User: The target is the heavy-metal-associated domain-containing protein from Arenibacter, possibly just one domain of it.

Target sequence: MWAVAKIQHLKTDADRLKIIRNLNRILDIRVVDVDVLEGKLFFRYKNSFAFEQAKRELYRIGYPMITYTRSGEPNESTDQSYWT

Starting nanobody, numbered sequentially along the chain: QVQLQESGGGLVQAGGSLRLSCAASGSTFNIIMMGWYRQAPGKEREQVAGILYTGATFYADSVKGRFTISRDNDTVYLQMNSLKPEDTAVYYCAAYKNISGDVILLTPYWGQGTQVTVSS

This is the structural model for those sequences.
Amino acid sequence: MWAVAKIQHLKTDADRLKIIRNLNRILDIRVVDVDVLEGKLFFRYKNSFAFEQAKRELYRIGYPMITYTRSGEPNESTDQSYWT
Amino acid sequence: QVQLQESGGGLVQAGGSLRLSCAASGSTFNIIMMGWYRQAPGKEREQVAGILYTGATFYADSVKGRFTISRDNDTVYLQMNSLKPEDTAVYYCAAYKNISGDVILLTPYWGQGTQVTVSS
């Protein structure tokens, strides 16, 4: 599964590196790309638990998700996220 | 309002190669990712590869080093090398559009699927 998220305060290469470093420590998370110009983060995740861990970690390090879109798979997803 | 047309499937011997194509048409300007999924009989559909509007790519572990996704305008290709019998599946193209405003889990647009059969 993959997601794209718009990230608050993502403006520099230093922000990009901090996000990559902290997210890649999470089991079942792999950063795919960080678009600093658009303030977007692209990452893979194994399950909804891993997605929520990434969301919490981003909040903890000062880079909260503003908006996000997750890939739909043919299996049933019970993702109950609502946008803030 | 996005139509996806797949082609390039077929029968091939193990160790062989195939190249899948997916042409997107319609309202394609806000597509953020295109990718390939596959589904074998009695199994769940699984993600094979994806390519972002940035050009960044990603792959399932089972196909890394053998499959290559690429993009030319609104057409996405999947080069499949060193094919194995376990790669036998219906391969689906998918496209994801960004929704303006609030966050909603975006359902992808799907192609019709193309059969890939790898004989031993």

Reply: All structures and binding outcomes discussed here come from computation, and none has been measured.

User: What does p.Leu105Glu do? The binder's Leu105, in CDR3, has no steady contact with the target.

Reply: It is predicted to be harmless but no help, so the starting design remains the baseline. Glu105 only grazes the target's Thr69, probably too peripheral a contact for its charge to matter.

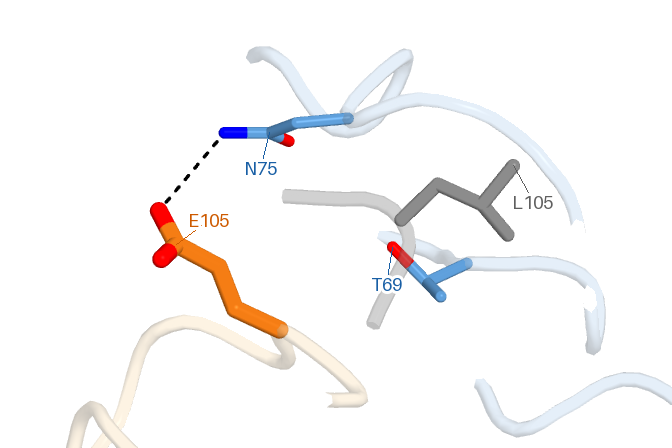
The p.Leu105Glu site near Thr69 and Asn75, with the old side chain gray, the new one orange and target residues blue. Only one of the repeated predictions is pictured each time, with dashes for its possible hydrogen bonds; the description keeps to bonds found in a majority of the models.

User: What about p.Leu52Tyr/p.Tyr96Thr/p.Gly101Asn? Leu52 in CDR2 rests on the target's Val32 and Phe42. In CDR3, Tyr96 lies against the target's Trp2 and Ser71, while Gly101 has no lasting contact.

Reply: This variant scores below the baseline. It cannot be placed reliably on the target, so its contacts are unknown. Crowding at 52 or losing the ring at 96 could be responsible, but the swaps cannot be separated here.

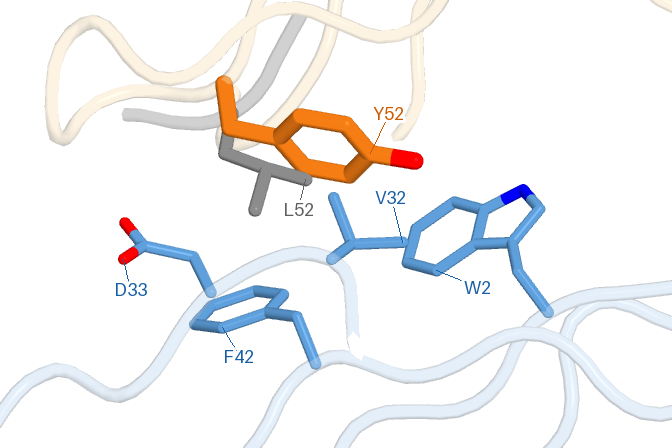
The p.Leu52Tyr swap with target Trp2, Val32, Asp33 and Phe42.

User: And p.Ile32Pro/p.Tyr53Ser/p.Leu105Phe? Ile32 in CDR1 brushes the target's Trp2 and Val4, Tyr53 in CDR2 hydrogen-bonds to its Asp35 and leans on Phe42, and Leu105 is free.

Reply: Predicted affinity is lower, and the binding mode is uncertain. Serine lacks tyrosine's reach and ring, and proline may distort CDR1, though neither can be blamed individually.

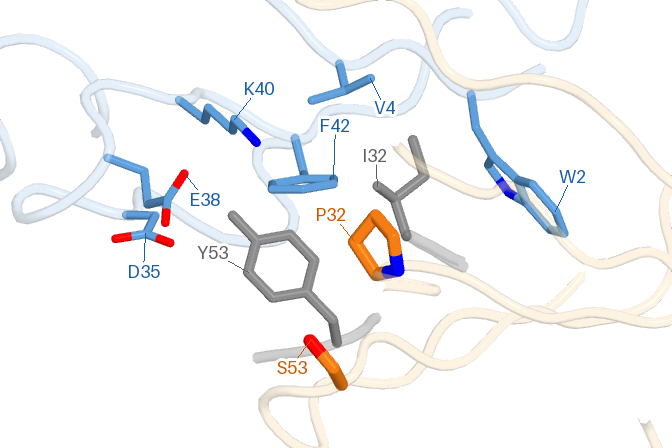
The p.Tyr53Ser and p.Ile32Pro swaps beside target Trp2, Val4, Asp35 and Phe42.

User: Suppose the only swap is p.Tyr96Gly, removing the ring that meets the target's Trp2 and Ser71.

Reply: That underperforms in silico and yields no dependable pose. Glycine probably leaves Trp2 less covered and loosens the base of CDR3.

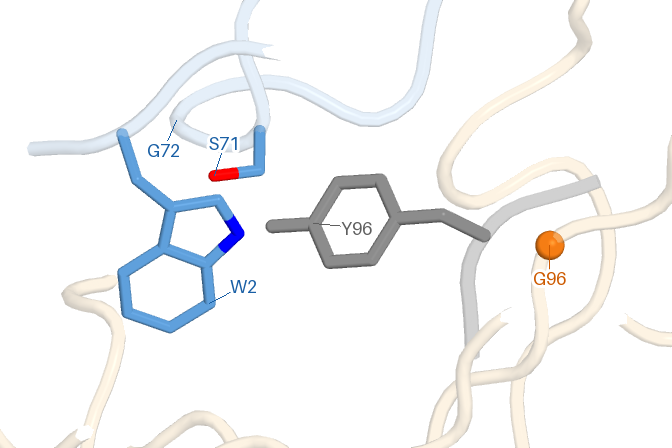
The p.Tyr96Gly swap near target Trp2, Ser71 and Gly72.

User: How does p.Ala56Tyr fare? Ala56, in CDR2, sits against the target's Asp33.

Reply: It is predicted to be harmful. With no trustworthy complex to inspect, I can only infer that a spot this close to the target's strand has room for a methyl group but not a tyrosine ring.

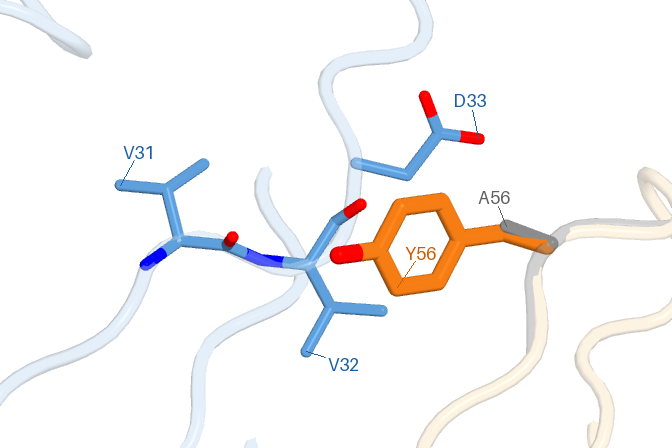
The p.Ala56Tyr variant laid onto the earlier pose, with target Val31, Val32 and Asp33.

User: What happens with p.Pro108Arg? Pro108, late in CDR3, makes no consistent target contact.

Reply: The variant is a better predicted binder and becomes the baseline. Arg108 reaches the target's Trp83, the pose shifts, and the binder's Ile104 now settles against the target's Ala5 and Lys6. Removing a rigid proline may let CDR3 seat better, so the benefit need not come from arginine itself.

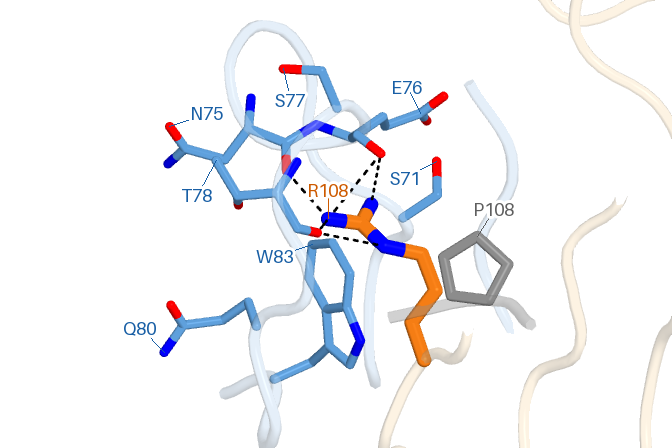
The p.Pro108Arg swap among target Glu76, Ser77 and Trp83.

User: Consider p.Leu52Phe/p.Tyr53Phe/p.Leu106Tyr. Leu52 contacts the target's Val32 and Phe42, Tyr53 its Asp35 and Phe42, and Leu106 in CDR3 its Trp2 and Thr69.

Reply: This scores far below the baseline, and no pose emerges with any certainty. It enlarges both leucines and removes the hydroxyl that can bond to Asp35. Any of these could disrupt the fit.

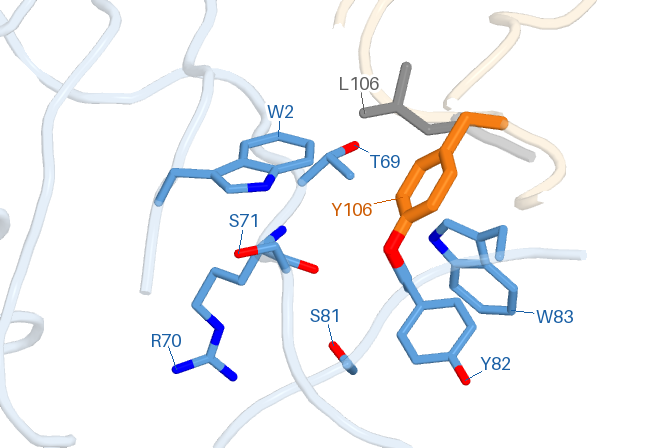
The p.Leu106Tyr swap with target Trp2, Thr69, Ser71 and Trp83.

User: What about p.Ile104Leu? Ile104 in CDR3 lies across the target's Val4, Ala5 and Lys6, and its backbone hydrogen-bonds to Thr69.

Reply: Predicted affinity is higher, and the swap is carried forward. Leu104 keeps those contacts and adds the target's Lys40, while the binder's Asp102 comes to rest on Lys6. Leucine branches farther from the backbone than isoleucine, which may suit this patch better at the same size.

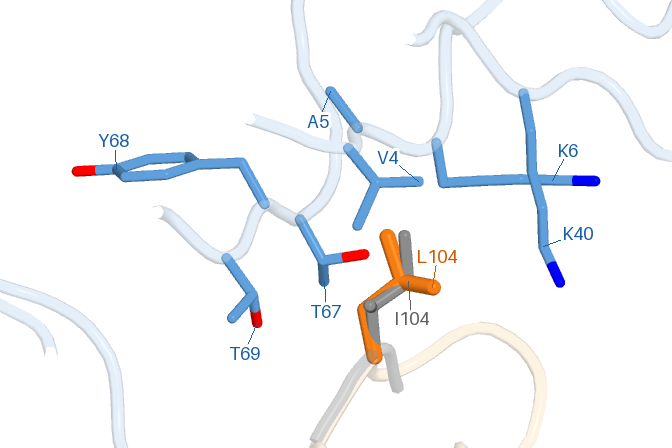
The p.Ile104Leu swap amid target Val4, Ala5, Lys6, Lys40 and Thr69.

User: And p.Arg108Val? In this baseline, Arg108 only skims the target's Glu76 and Trp83.

Reply: The two score about level, so arginine stays. Val108 has no steady target contact, which suggests that arginine's contacts contribute little and that the earlier gain owed more to losing proline.

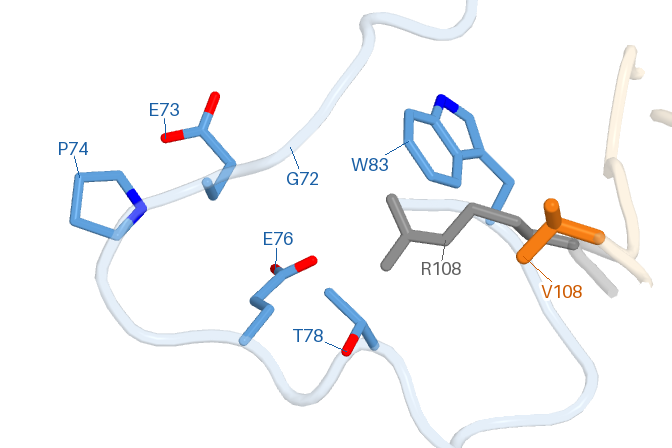
The p.Arg108Val swap near target Gly72, Glu76 and Trp83.

User: How about p.Asn98Tyr? Asn98 in CDR3 lightly touches the target's Lys40.

Reply: It is a poorer predicted binder. Tyr98 does hydrogen-bond to Lys40, and the binder's Leu104 gains the target's Tyr68. However, the binder's Asp102 loses its packing against Lys6 and its backbone bond to Thr67. The ring may win its bond at the cost of displacing the loop.

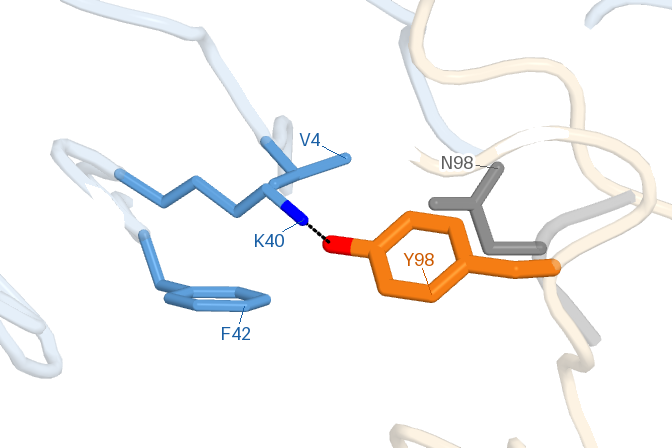
The p.Asn98Tyr swap beside target Val4, Lys40 and Phe42.

User: What of p.Leu52Ile/p.Asp102Arg/p.Arg108Lys? Leu52 touches the target's Val32 and Phe42, and Arg108 skims Glu76 and Trp83. Asp102 packs and forms a salt bridge with the target's Lys6, bonds to Thr67 through its backbone, and lies near the like-charged Glu38.

Reply: The combination underperforms in silico. Ile52 keeps Phe42 but misses Val32, Arg102 merely grazes Lys6, and Lys108 brushes the target's Gly72. The binder's Leu104 trades Lys40 for Thr67 and Tyr68. Reversing the charge beside Lys6 and thinning the hydrophobic contact at 52 are both plausible causes.

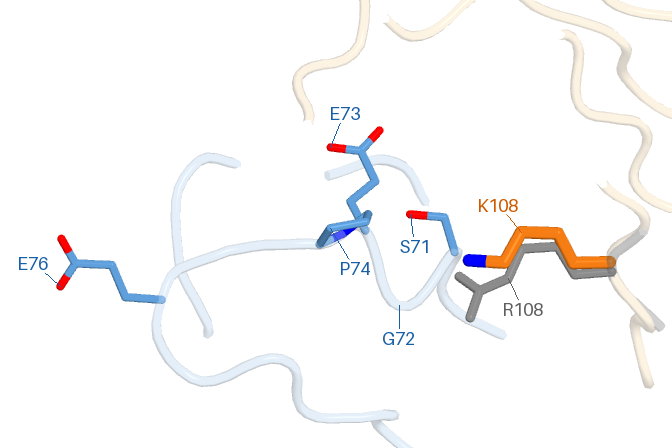
The p.Arg108Lys swap near target Ser71, Gly72 and Glu76.

User: What does p.Leu52Phe do alone, replacing the leucine on the target's Val32 and Phe42?

Reply: Predicted affinity is much lower. Phe52 retains both partners and adds the target's Trp2, but the pose shifts. The binder's Ile32 gains Trp2 and Val4 and Leu104 gains Tyr68, while Asp102 loses its packing on Lys6 and Leu104 loses Lys40. The ring seems too bulky to fit without moving the whole binder.

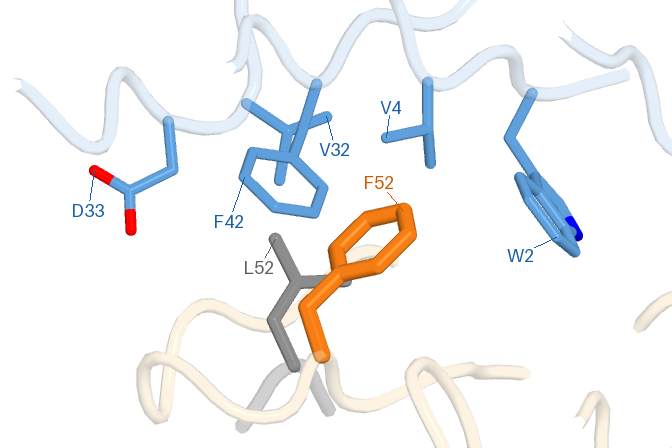
The p.Leu52Phe swap with target Trp2, Val32 and Phe42.

User: And p.Leu104Phe? Leu104 covers the target's Val4, Ala5, Lys6 and Lys40, with a backbone bond to Thr69.

Reply: This is predicted to be very harmful. Phe104 keeps all of that and adds the target's Tyr68, yet the binder's Asp102 loses both its packing and its salt bridge with Lys6. The larger side chain probably pushes the neighboring loop out of position.

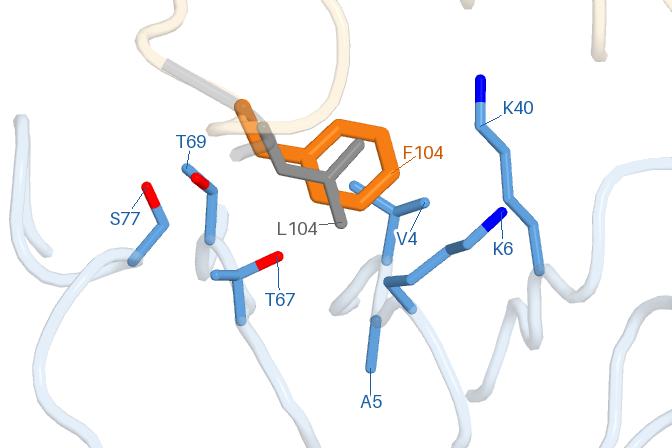
The p.Leu104Phe swap amid target Val4, Ala5, Lys6, Lys40 and Thr69.

User: What about p.Gly101Asp? Gly101 now makes faint contact with the target's Lys40.

Reply: It outperforms the baseline in silico and replaces it. Asp101 forms salt bridges with the target's Lys6 and Lys40, plus a backbone hydrogen bond to Lys6. The binder's Asp102 gives up its Lys6 and Thr67 contacts, while Val103 and Leu104 engage Thr67 and Arg108 meets Glu76. An acid seems better placed at 101, where it can reach both lysines.

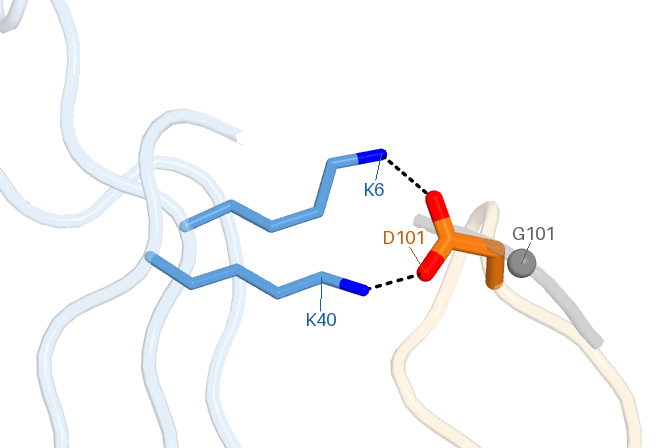
The p.Gly101Asp swap with target Lys6 and Lys40.

User: How does p.Val103Asp compare? Val103 in CDR3 hydrogen-bonds to the target's Thr67 through its backbone.

Reply: Predicted affinity is essentially unchanged, and the baseline stands. Asp103 only brushes the target's Thr67 and Thr69, and the binder's Arg108 slips off Glu76. Neither lost contact appears essential, and the new acid finds no positive partner.

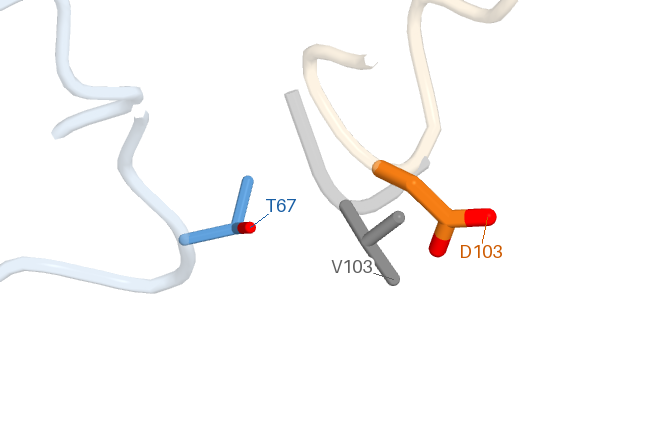
The p.Val103Asp swap beside target Thr67.

User: What happens with p.Ile32Leu? Ile32 makes light contact with the target's Trp2, Val4 and Phe42.

Reply: The variant scores below the baseline. Leu32 grazes the target's Lys40 and Phe42. The binder's Tyr53 gains packing on Asp35 and Leu104 on Thr69, but its framework Lys64 approaches the like-charged target Arg44, and Asp101 loses its bonds to both lysines. That loss is the likeliest cost, perhaps because leucine disturbs the surroundings of Lys40 in this background.

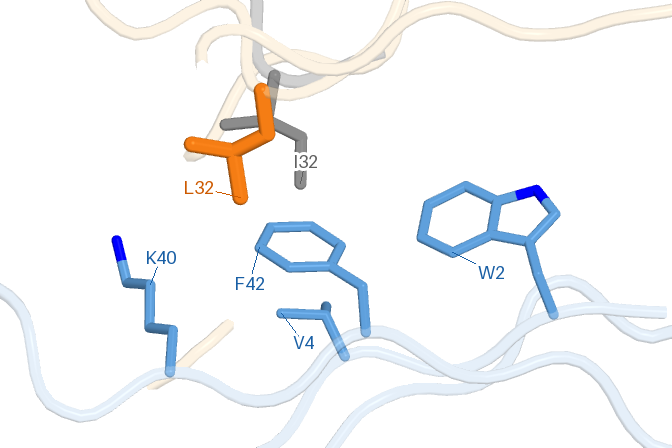
The p.Ile32Leu swap near target Trp2, Val4, Lys40 and Phe42.

User: And p.Leu104Arg? Leu104 now spans the target's Val4, Ala5, Lys6, Thr67 and Tyr68, and still bonds to Thr69.

Reply: It is a far poorer predicted binder. Arg104 retains only Thr67 and the backbone bond to Thr69. The binder's Val103 moves onto Val4 and Ala5, ceding its Thr67 bond to Asp102, and Asp101 lets go of Lys6. A long cation probably suits neither the nonpolar patch nor the lysine beside it.

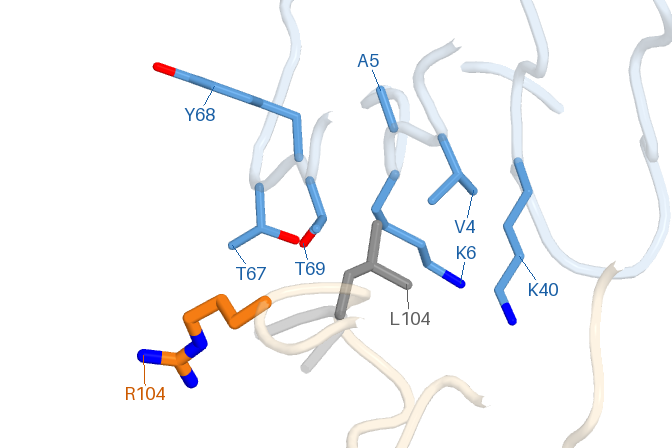
The p.Leu104Arg swap amid target Val4, Ala5, Lys6, Thr67 and Tyr68.

User: What about p.Phe29Ser/p.Ile32Leu/p.Asn98Leu? Phe29 in CDR1 has no steady target contact, Ile32 brushes the target's Trp2, Val4 and Phe42, and Asn98 grazes Lys40.

Reply: Together they are predicted to be helpful and give a new baseline. Leu32 rests on the target's Phe42, Ser29 stays clear of the target, and Leu98 just reaches Lys40. The binder's Tyr53 gains packing on Asp35 and Asp101 keeps its salt bridges, though Val103 loses its Thr67 bond and Arg108 leaves Glu76. Since p.Ile32Leu alone scored lower, its companions may reshape the loops to accommodate it, but the contacts do not reveal which swap matters.

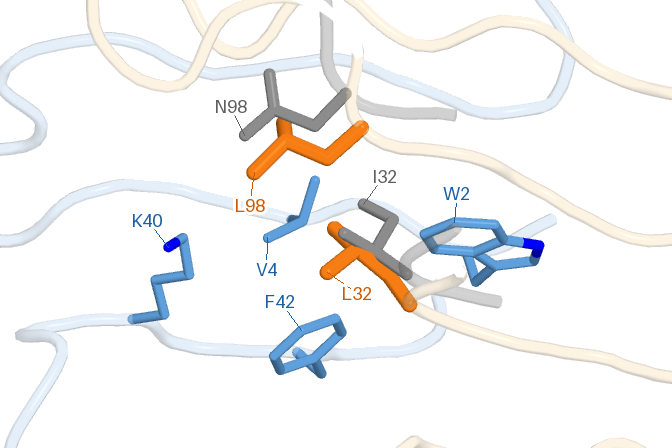
The p.Ile32Leu and p.Asn98Leu swaps with target Trp2, Val4, Lys40 and Phe42.

User: Which design is best overall?

Reply: That last one, which carries p.Phe29Ser/p.Ile32Leu/p.Asn98Leu/p.Gly101Asp/p.Ile104Leu/p.Pro108Arg. It scores far above the starting nanobody, and its interface is modelled with confidence.

Final sequence: QVQLQESGGGLVQAGGSLRLSCAASGSTSNILMMGWYRQAPGKEREQVAGILYTGATFYADSVKGRFTISRDNDTVYLQMNSLKPEDTAVYYCAAYKLISDDVLLLTRYWGQGTQVTVSS

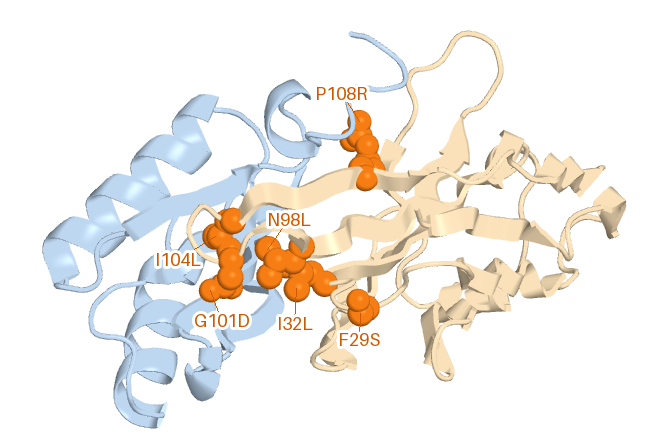
The whole final complex, with the target pale blue, the binder pale orange and side chains that differ from the start as orange spheres.

User: What does this target want from a binder?

Reply: The predictions favor closely fitted hydrophobic side chains on the target's strands, with polar anchors around them. Binder Leu52 suits the target's Val32 and Phe42, and Leu104 suits the patch around Val4, Ala5 and Lys6 while its backbone bonds to Thr69. Met33, Phe58, Tyr96 and Leu106 gather around the target's Trp2.

For polar contacts, the predictions favor an acid at binder position 101, facing the target's Lys6 and Lys40, despite the nearby Glu38. The modelled interface also retains hydrogen bonds from binder Tyr53 to Asp35, Thr54 to Asp33 and the Tyr59 backbone to Arg44. Positions 103 and 105 tolerate an acid, and 108 does about equally well with arginine or valine.

The predictions argue against aromatic rings at binder positions 52, 56, 98 and 104, arginine at 104, glycine at 96 and proline at 108. Leucine at 32 is favored only alongside the swaps at 29 and 98. An added contact generally fails to pay when it pulls the CDR3 acids away from the target's Lys6.